# Mutating a minibinder against a Rheinheimera acetyltransferase

The target is a GNAT family N-acetyltransferase from an unclassified Rheinheimera.

Target sequence: MLSIRQATPSDAPAISVLLQDLTRRFIAPDCSSEGAALLLQSMSESAIAGYIQQANFDYLLGELDGELVAVVATRDNSHLYHLFVASHCQGRGYATRLFAEAKKRCLQRANTAIFTVNSSLYAQPLYQRLGFVAVGGQRNTQGIRDVPMQLLLTSQ

Starting minibinder: NRERLERILEEFKREHAGEVIAPLFYDSDGKSKLYIIHGDEVYIIEIDERGRERRRVMRFDPPV

Modelled complex:
């Protein structure tokens, strides 16, 4: 059974390992060598610990039997900063479940109807299934490619 | 040029004592660069093959 909890700084090593592994395998191939190095450094243990300690970031972890298998992070109650699922756990709806929890927390705090993400080329189909739509074309910043996407929640 | 960039990094650390940063040194094509990831910004310090230094900062919103 997947359990979801808030990260602490002591979780940063495990988060970094998971994020860097997935990034090397699925995102870095679309980057220049310099862009890949910069992207991976942004997922270093020290960078992750820093984000966890900042009030405008909210990191949640998905665990199976004490094993870290998924990570979601939002910034400023609106921007989806990280959403990663271990490769052996993909296809089980865990990204959807973590994002649902992250959305719930953001809405309780800021009551926002807008979420944004900078999608890797690899992950764009996932964000489309989560309801995001592209709001611009592919970008290349410091050798890192992305597609800006937005999710607008409808009021009921 | 690495030594100059290391001194710049140490100065940044002193100015931001107690804050978490993630530095990256990168050398390519005769240029030496220091990236400093701090919060949602990245500082970029470049020294070219003639020793000229440029500094800039930009918002860092990586893909996921």
């Amino acid at each position: 059974m997947l359990s979801i909890r808030q990260a602490t700084p002591s979780d940063a090593p495990a988060i970094s390992v998971l994020l860097q592994d997935l990034t090397r395998r699925f995102i870095a191939p679309d980057c220049s060598s310099e862009g890949a190095a910069l992207l991976l450094q942004s997922m270093s243990e020290s960078a992750i610990a820093g984000y966890i300690q900042q009030a405008n970031f909210d990191y949640l972890l998905g665990e199976l039997d004490g094993e870290l298998v998924a990570v979601v992070a939002t910034r400023d109650n609106s921007h989806l900063y990280h959403l990663f699922v271990a490769s052996h756990c993909q296809g089980r709806g865990y990204a959807t479940r973590l994002f649902a929890e992250a959305k719930k927390r953001c809405l309780q705090r800021a009551n926002t109807a807008i979420f944004t993400v900078n999608s890797s080329l690899y992950a764009q189909p996932l964000y489309q299934r989560l309801g995001f739509v592209a709001v611009g074309g592919q970008r290349n910043t410091q050798g890192i490619r992305d597609v800006p996407m937005q999710l607008l929640l409808t009021s009921q | 040029n690495r030594e100059r960039l290391e001194r710049i990094l140490e100065e940044f650390k002193r100015e931001h004592a107690g804050e978490v940063i993630a530095p990256l040194f990168y050398d390519s094509d005769g240029k030496s660069k220091l990236y400093i990831i701090h919060g949602d910004e990245v500082y970029i310090i470049e020294i070219d093959e003639r020793g000229r230094e440029r500094r800039r900062v930009m918002r860092f919103d990586p893909p996921v």

All structures and binding effects described here are computed predictions, with no laboratory measurement behind them.

1. Glutamine in place of binder Met58, with asparagine in place of Val64, leaves predicted binding unchanged. Gln58 trades packing against target Thr141 and Gln142 for a hydrogen bond to Gln142. At the binder's C-terminus, Asn64 gives up some packing but bonds to the target backbone at Leu80, Tyr81 and Leu83. The exchanges may balance out, and the starting design remains the baseline.

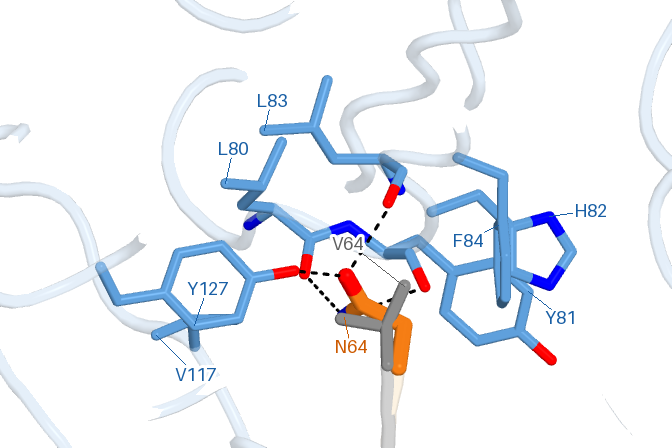
Asparagine (orange) in place of binder Val64 (gray), with target residues including Leu80, Tyr81 and Leu83 in blue. In every panel, a dashed line is a polar contact in that particular model; the text counts only contacts that most of the models share.

2. Serine in place of Arg59 and asparagine in place of Pro62 rank lower together. Ser59 removes a positive charge near target Arg75, but Asn62 loses proline's packing against target Leu39 and Tyr81. That loss may outweigh any electrostatic relief, though neither mutation is tested alone.

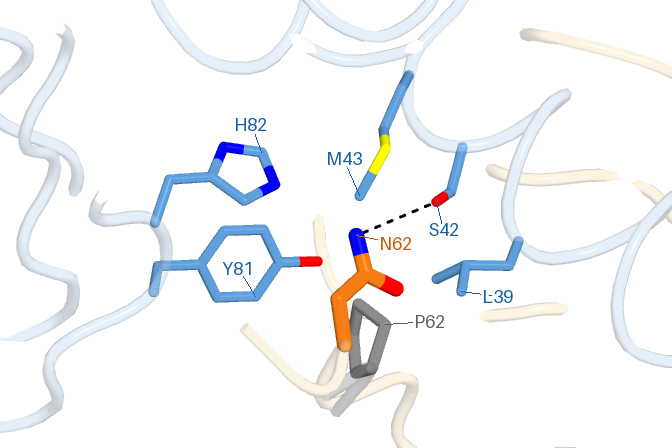
Asparagine in place of Pro62, near target Leu39 and Tyr81.

3. On its own, asparagine in place of Val64 is predicted to be harmless. It again bonds to the target backbone at Leu80, Tyr81 and Leu83, while keeping the main-chain bonds to target Asn118 and Ser120. The site appears to accept either a small hydrophobic group or a short amide. With no gain, the baseline stays.

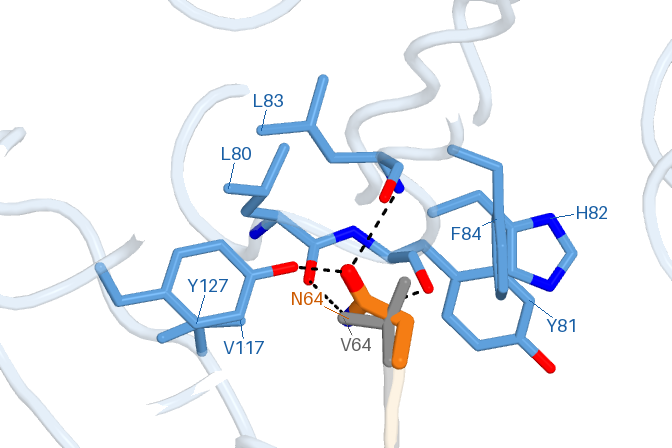
Asparagine in place of Val64, with target Leu80 through Phe84 and Tyr127.

4. With histidine in place of Tyr35 and leucine in place of Pro62, predicted binding is much weaker. The shorter ring on the binder's second strand still bonds to target Glu34 but no longer reaches Gln142. Leu62 keeps target Leu39 and loses Tyr81. Either change could be responsible.

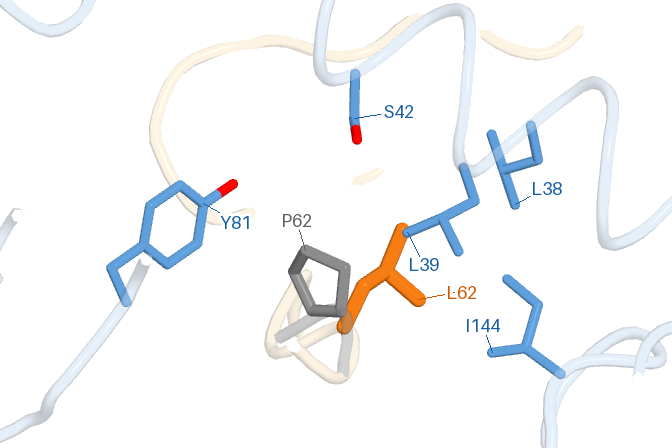
Leucine in place of Pro62, near target Leu39 and Tyr81.

5. Arginine in place of Met58, on the fourth strand, ranks level with the baseline. It only grazes target Thr141 and Gln142, where methionine packs, suggesting that this packing contributes little. The mutation is not kept.

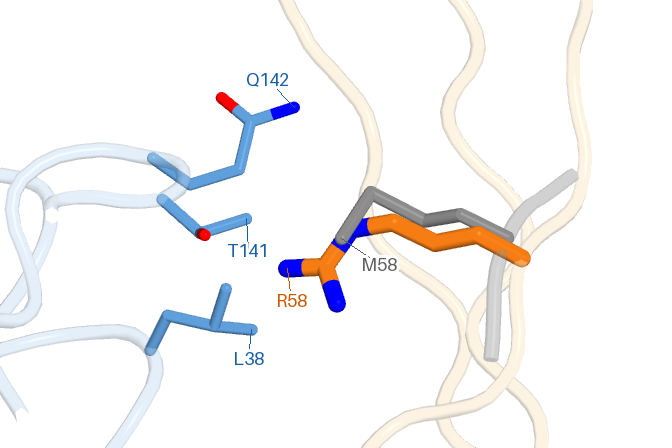
Arginine in place of Met58, beside target Leu38, Thr141 and Gln142.

6. Arginine in place of Asp61, with leucine in place of Pro63, is expected to reduce affinity. Leu63 touches more of the target, adding Ile27 and Arg145. Arg61, however, loses the salt bridge to target Arg75 and, despite bonding to Thr141, lies near the target's positive Arg139. The charge reversal is a plausible cause, as is a more flexible tail without proline.

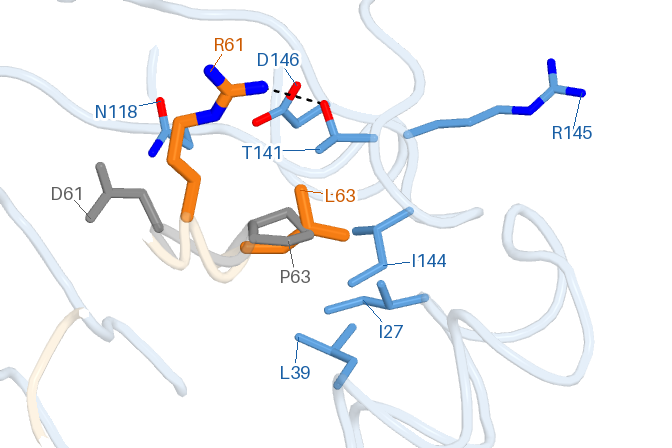
Leucine in place of Pro63 and arginine in place of Asp61, with target Ile27, Leu39, Thr141 and Ile144.

7. Phenylalanine in place of Ile21, with asparagine in place of Val64, is predicted to be helpful. Asn64 makes the same bonds as in mutant 3, where it is neutral, which points to Phe21 or the combination. Yet Phe21, like isoleucine, only brushes target Ser46, so its contacts do not explain the gain. Elsewhere, binder Arg59 now packs against target Arg75, and binder Phe60 gains a backbone hydrogen bond to target Tyr81. Both mutations enter the baseline.

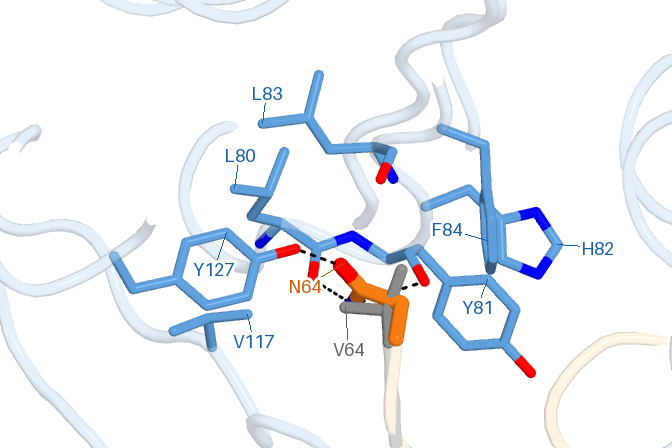
Asparagine in place of Val64, among target Leu80, Tyr81, Leu83 and Tyr127.

8. A mutant with threonine in place of both Ala22 and Ile44 ranks far lower. On the first strand, Thr22 gains a hydrogen bond to target Ser46 but loses alanine's fit against Ala47, perhaps because the branched side chain needs more room. Position 44 hardly meets the target in either form, though a polar residue there could disturb the binder's own sheet.

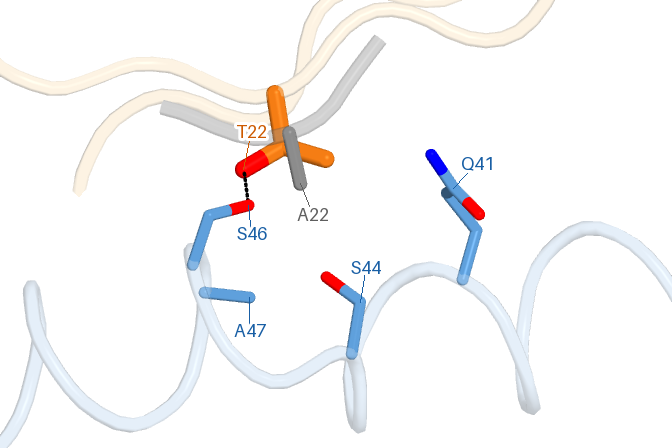
Threonine in place of Ala22, near target Gln41, Ser46 and Ala47.

9. Predicted binding weakens with aspartate in place of Pro63 and glutamine in place of Asn64. Asp63 finds hydrogen bonds to target His79 and Asn118, but abandons Leu39 and Ile144 and sits near the like-charged Asp146. The longer Gln64 loses its bonds to target Leu80, Tyr81, Asn118 and Ser120. The tail appears to have shifted out of its snug arrangement.

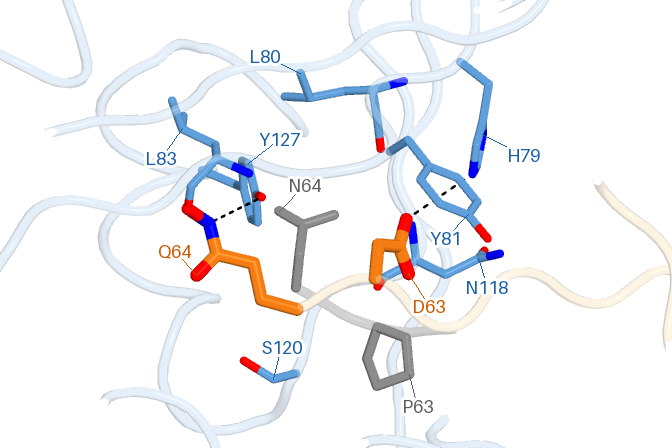
Glutamine in place of Asn64 and aspartate in place of Pro63, with target His79, Leu83, Asn118 and Tyr127.

10. Tyrosine in place of Asn64 is predicted to be harmful. The ring packs against target Leu83, Phe84 and Tyr127, but asparagine's bonds to the target backbone at Leu80, Tyr81 and Leu83 disappear. Since valine manages without those bonds, bulk is the likelier problem. Binder Pro63 also loses contact with target Leu39.

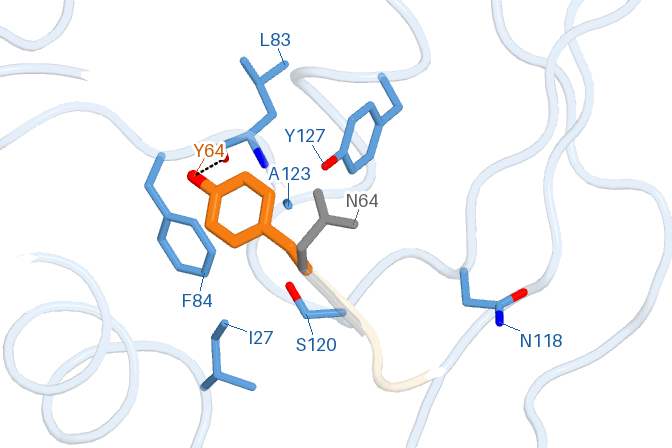
Tyrosine in place of Asn64, beside target Leu83, Phe84 and Tyr127.

11. Glutamine in place of Gly39 makes no appreciable difference to the ranking. From a binder loop, it packs against and hydrogen-bonds to target Gln54, which glycine scarcely reaches. Such a bond may do little more than replace one with water. The baseline keeps glycine.

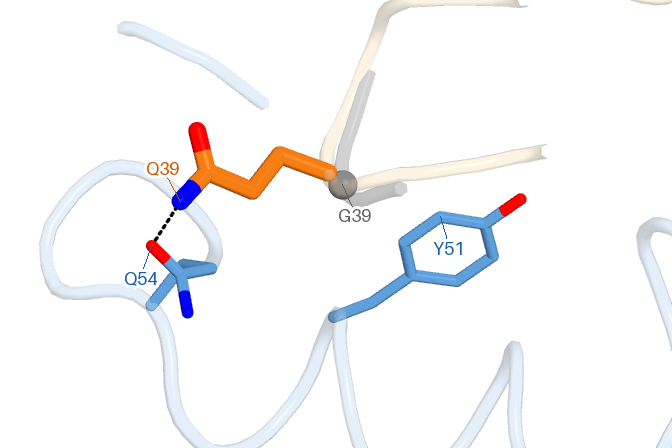
Glutamine in place of Gly39, near target Tyr51 and Gln54.

12. Leucine in place of Ala22, with valine in place of Asn64, is expected to reduce affinity sharply. Valine and asparagine rank alike in mutant 3, so suspicion falls on Leu22. It loses target Gln41, while binder Val20 loses target Ser46 and Gly50, as though the larger side chain were levering this stretch away.

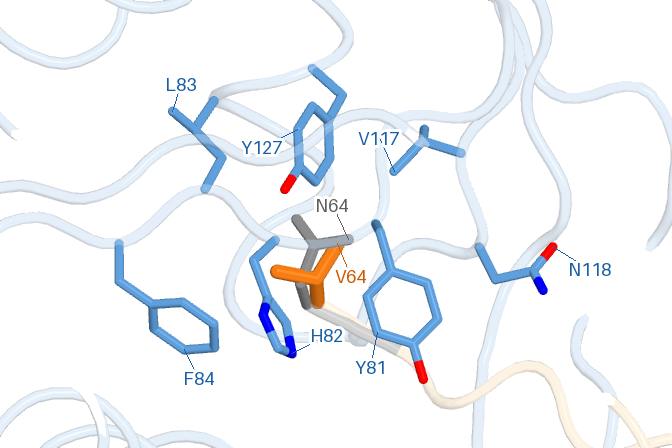
Valine in place of Asn64, with target Tyr81 through Phe84 and Tyr127.

13. Isoleucine in place of Pro23 and glutamate in place of Pro63 rank far lower. The complex cannot be modelled reliably, so the new contacts are unknown. In the baseline, Pro23 makes a backbone hydrogen bond to target Gln41, and Pro63 packs against target Leu39, Ile144 and Asp146. Lost rigidity or a poorly placed negative charge could be involved.

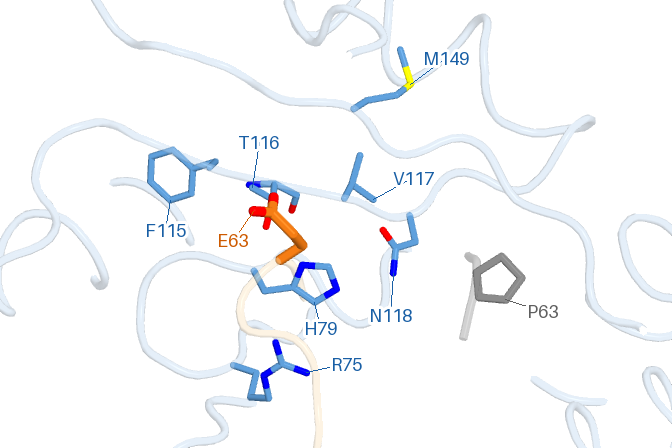
Glutamate in place of Pro63, with the mutant laid onto the baseline's pose, near target Arg75, His79 and Asn118.

14. Serine in place of Tyr26 makes predicted binding much weaker. Tyrosine, on the first strand, lies against target Glu34 and Ala37 and bonds to the Glu34 backbone. Serine still bonds to Glu34, and binder Ser28 joins it, but the packing is gone. Hydrogen bonds seem a poor substitute for the ring's coverage of this helix.

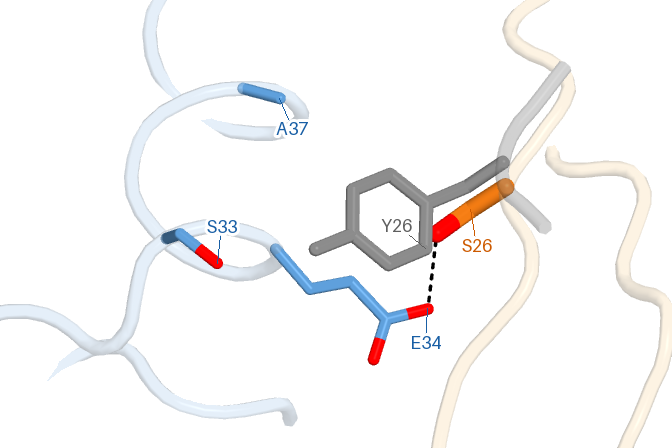
Serine in place of Tyr26, beside target Ser33, Glu34 and Ala37.

15. Histidine in place of Ala22, with valine in place of Ile44, is predicted to be very harmful. His22 retains target Gln41 and Ala47 and adds a bond to Ser46, while Val44 loses only a marginal contact. However, binder Val20 loses target Ser46, and binder Tyr26 loses its bond to target Glu34. Crowding at position 22 would fit this result and those of mutants 8 and 12, although each carries a second mutation.

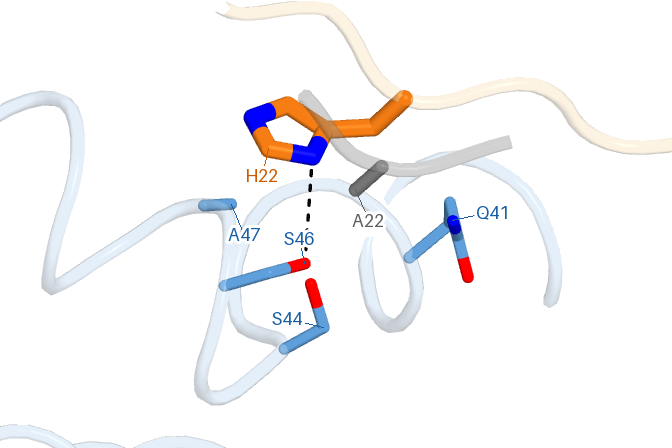
Histidine in place of Ala22, near target Gln41, Ser46 and Ala47.

16. The mutant with glutamate in place of Asp40 and alanine in place of Asp61 ranks lower. Both baseline aspartates, each in a loop, form salt bridges with target Arg75. Neither replacement does, even though Glu40 keeps its charge and gains a bond to target Asn56. Losing these ion pairs probably accounts for the drop.

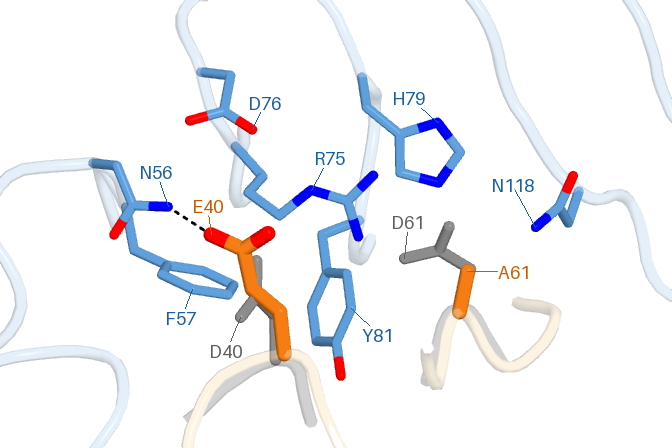
Glutamate in place of Asp40 and alanine in place of Asp61, with target Asn56, Phe57, Arg75 and Asn118.

17. Lysine in place of Tyr26 is expected to reduce affinity greatly. Despite its complementary charge, it only packs against target Glu34, forming no salt bridge and losing both Ala37 and the bond to the target backbone. As with serine, the missing ring is the likely cause.

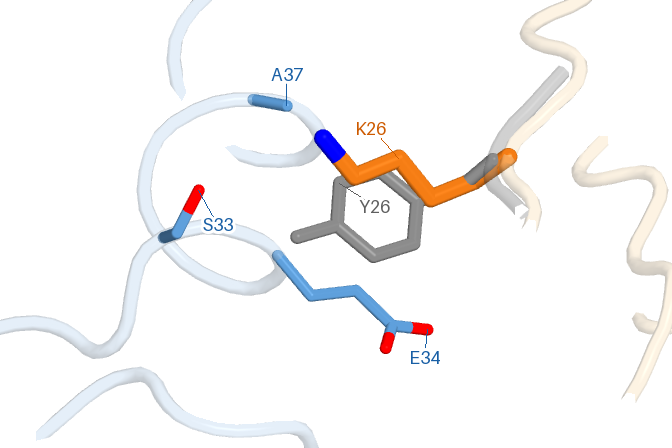
Lysine in place of Tyr26, beside target Ser33, Glu34 and Ala37.

18. Histidine in place of Val20 is expected to enhance affinity. From the loop before the first strand, valine packs against target Ser46 and Gly50. Histidine keeps Gly50, exchanges Ser46 for Ala49 and hydrogen-bonds to Gln53. A flat, polar ring plausibly suits a helix face with small side chains next to an amide. The mutation is kept.

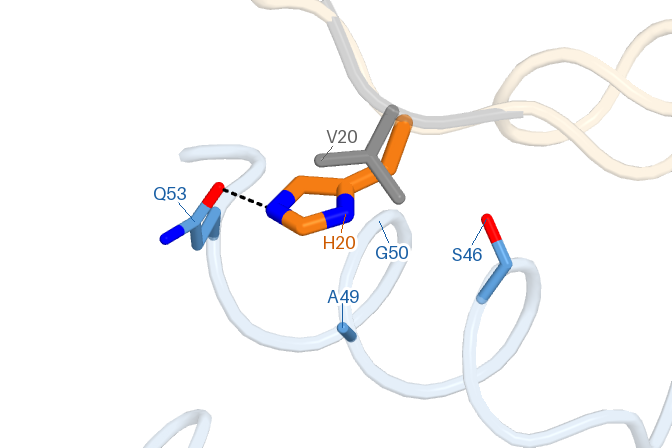
Histidine in place of Val20, with target Ser46, Ala49, Gly50 and Gln53.

The best design is mutant 18, which carries His20, Phe21 and Asn64. It ranks far higher than the starting design, and its interface is predicted with confidence.

Final minibinder: NRERLERILEEFKREHAGEHFAPLFYDSDGKSKLYIIHGDEVYIIEIDERGRERRRVMRFDPPN

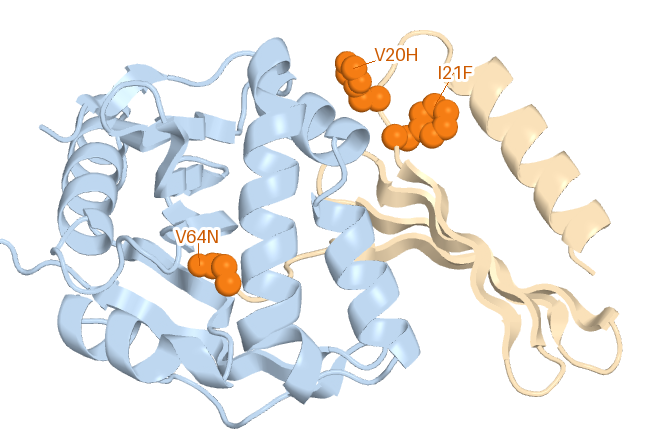
The final complex, with the target in pale blue, the binder in pale orange and the changed side chains as orange spheres.

For this target, the predictions favor a binder sheet that covers the helix around target Glu34, Ala37, Leu38 and Gln41. Binder Tyr26 has the clearest support, with Tyr35 alongside and the unvaried Leu24 and Ile37 supplying hydrophobic packing. Position 22 appears to need a side chain as small as alanine. Nearby, a polar ring at 20 is favored, as is phenylalanine at 21, at least in company with Asn64.

The predictions also favor aspartates at binder positions 40 and 61 to pair with target Arg75, and prolines at 62 and 63 against target Leu39, although this evidence comes from double mutants. The terminal residue should be compact, asparagine or valine, with its main chain bonded to target Asn118 and Ser120. Binder positions 39 and 58 tolerate the changes tried without benefit. The things to avoid are bulk at 22 or 64, removal of the ring at 26, loss of the prolines or the Arg75 salt bridges, and trading a close fit for an extra hydrogen bond.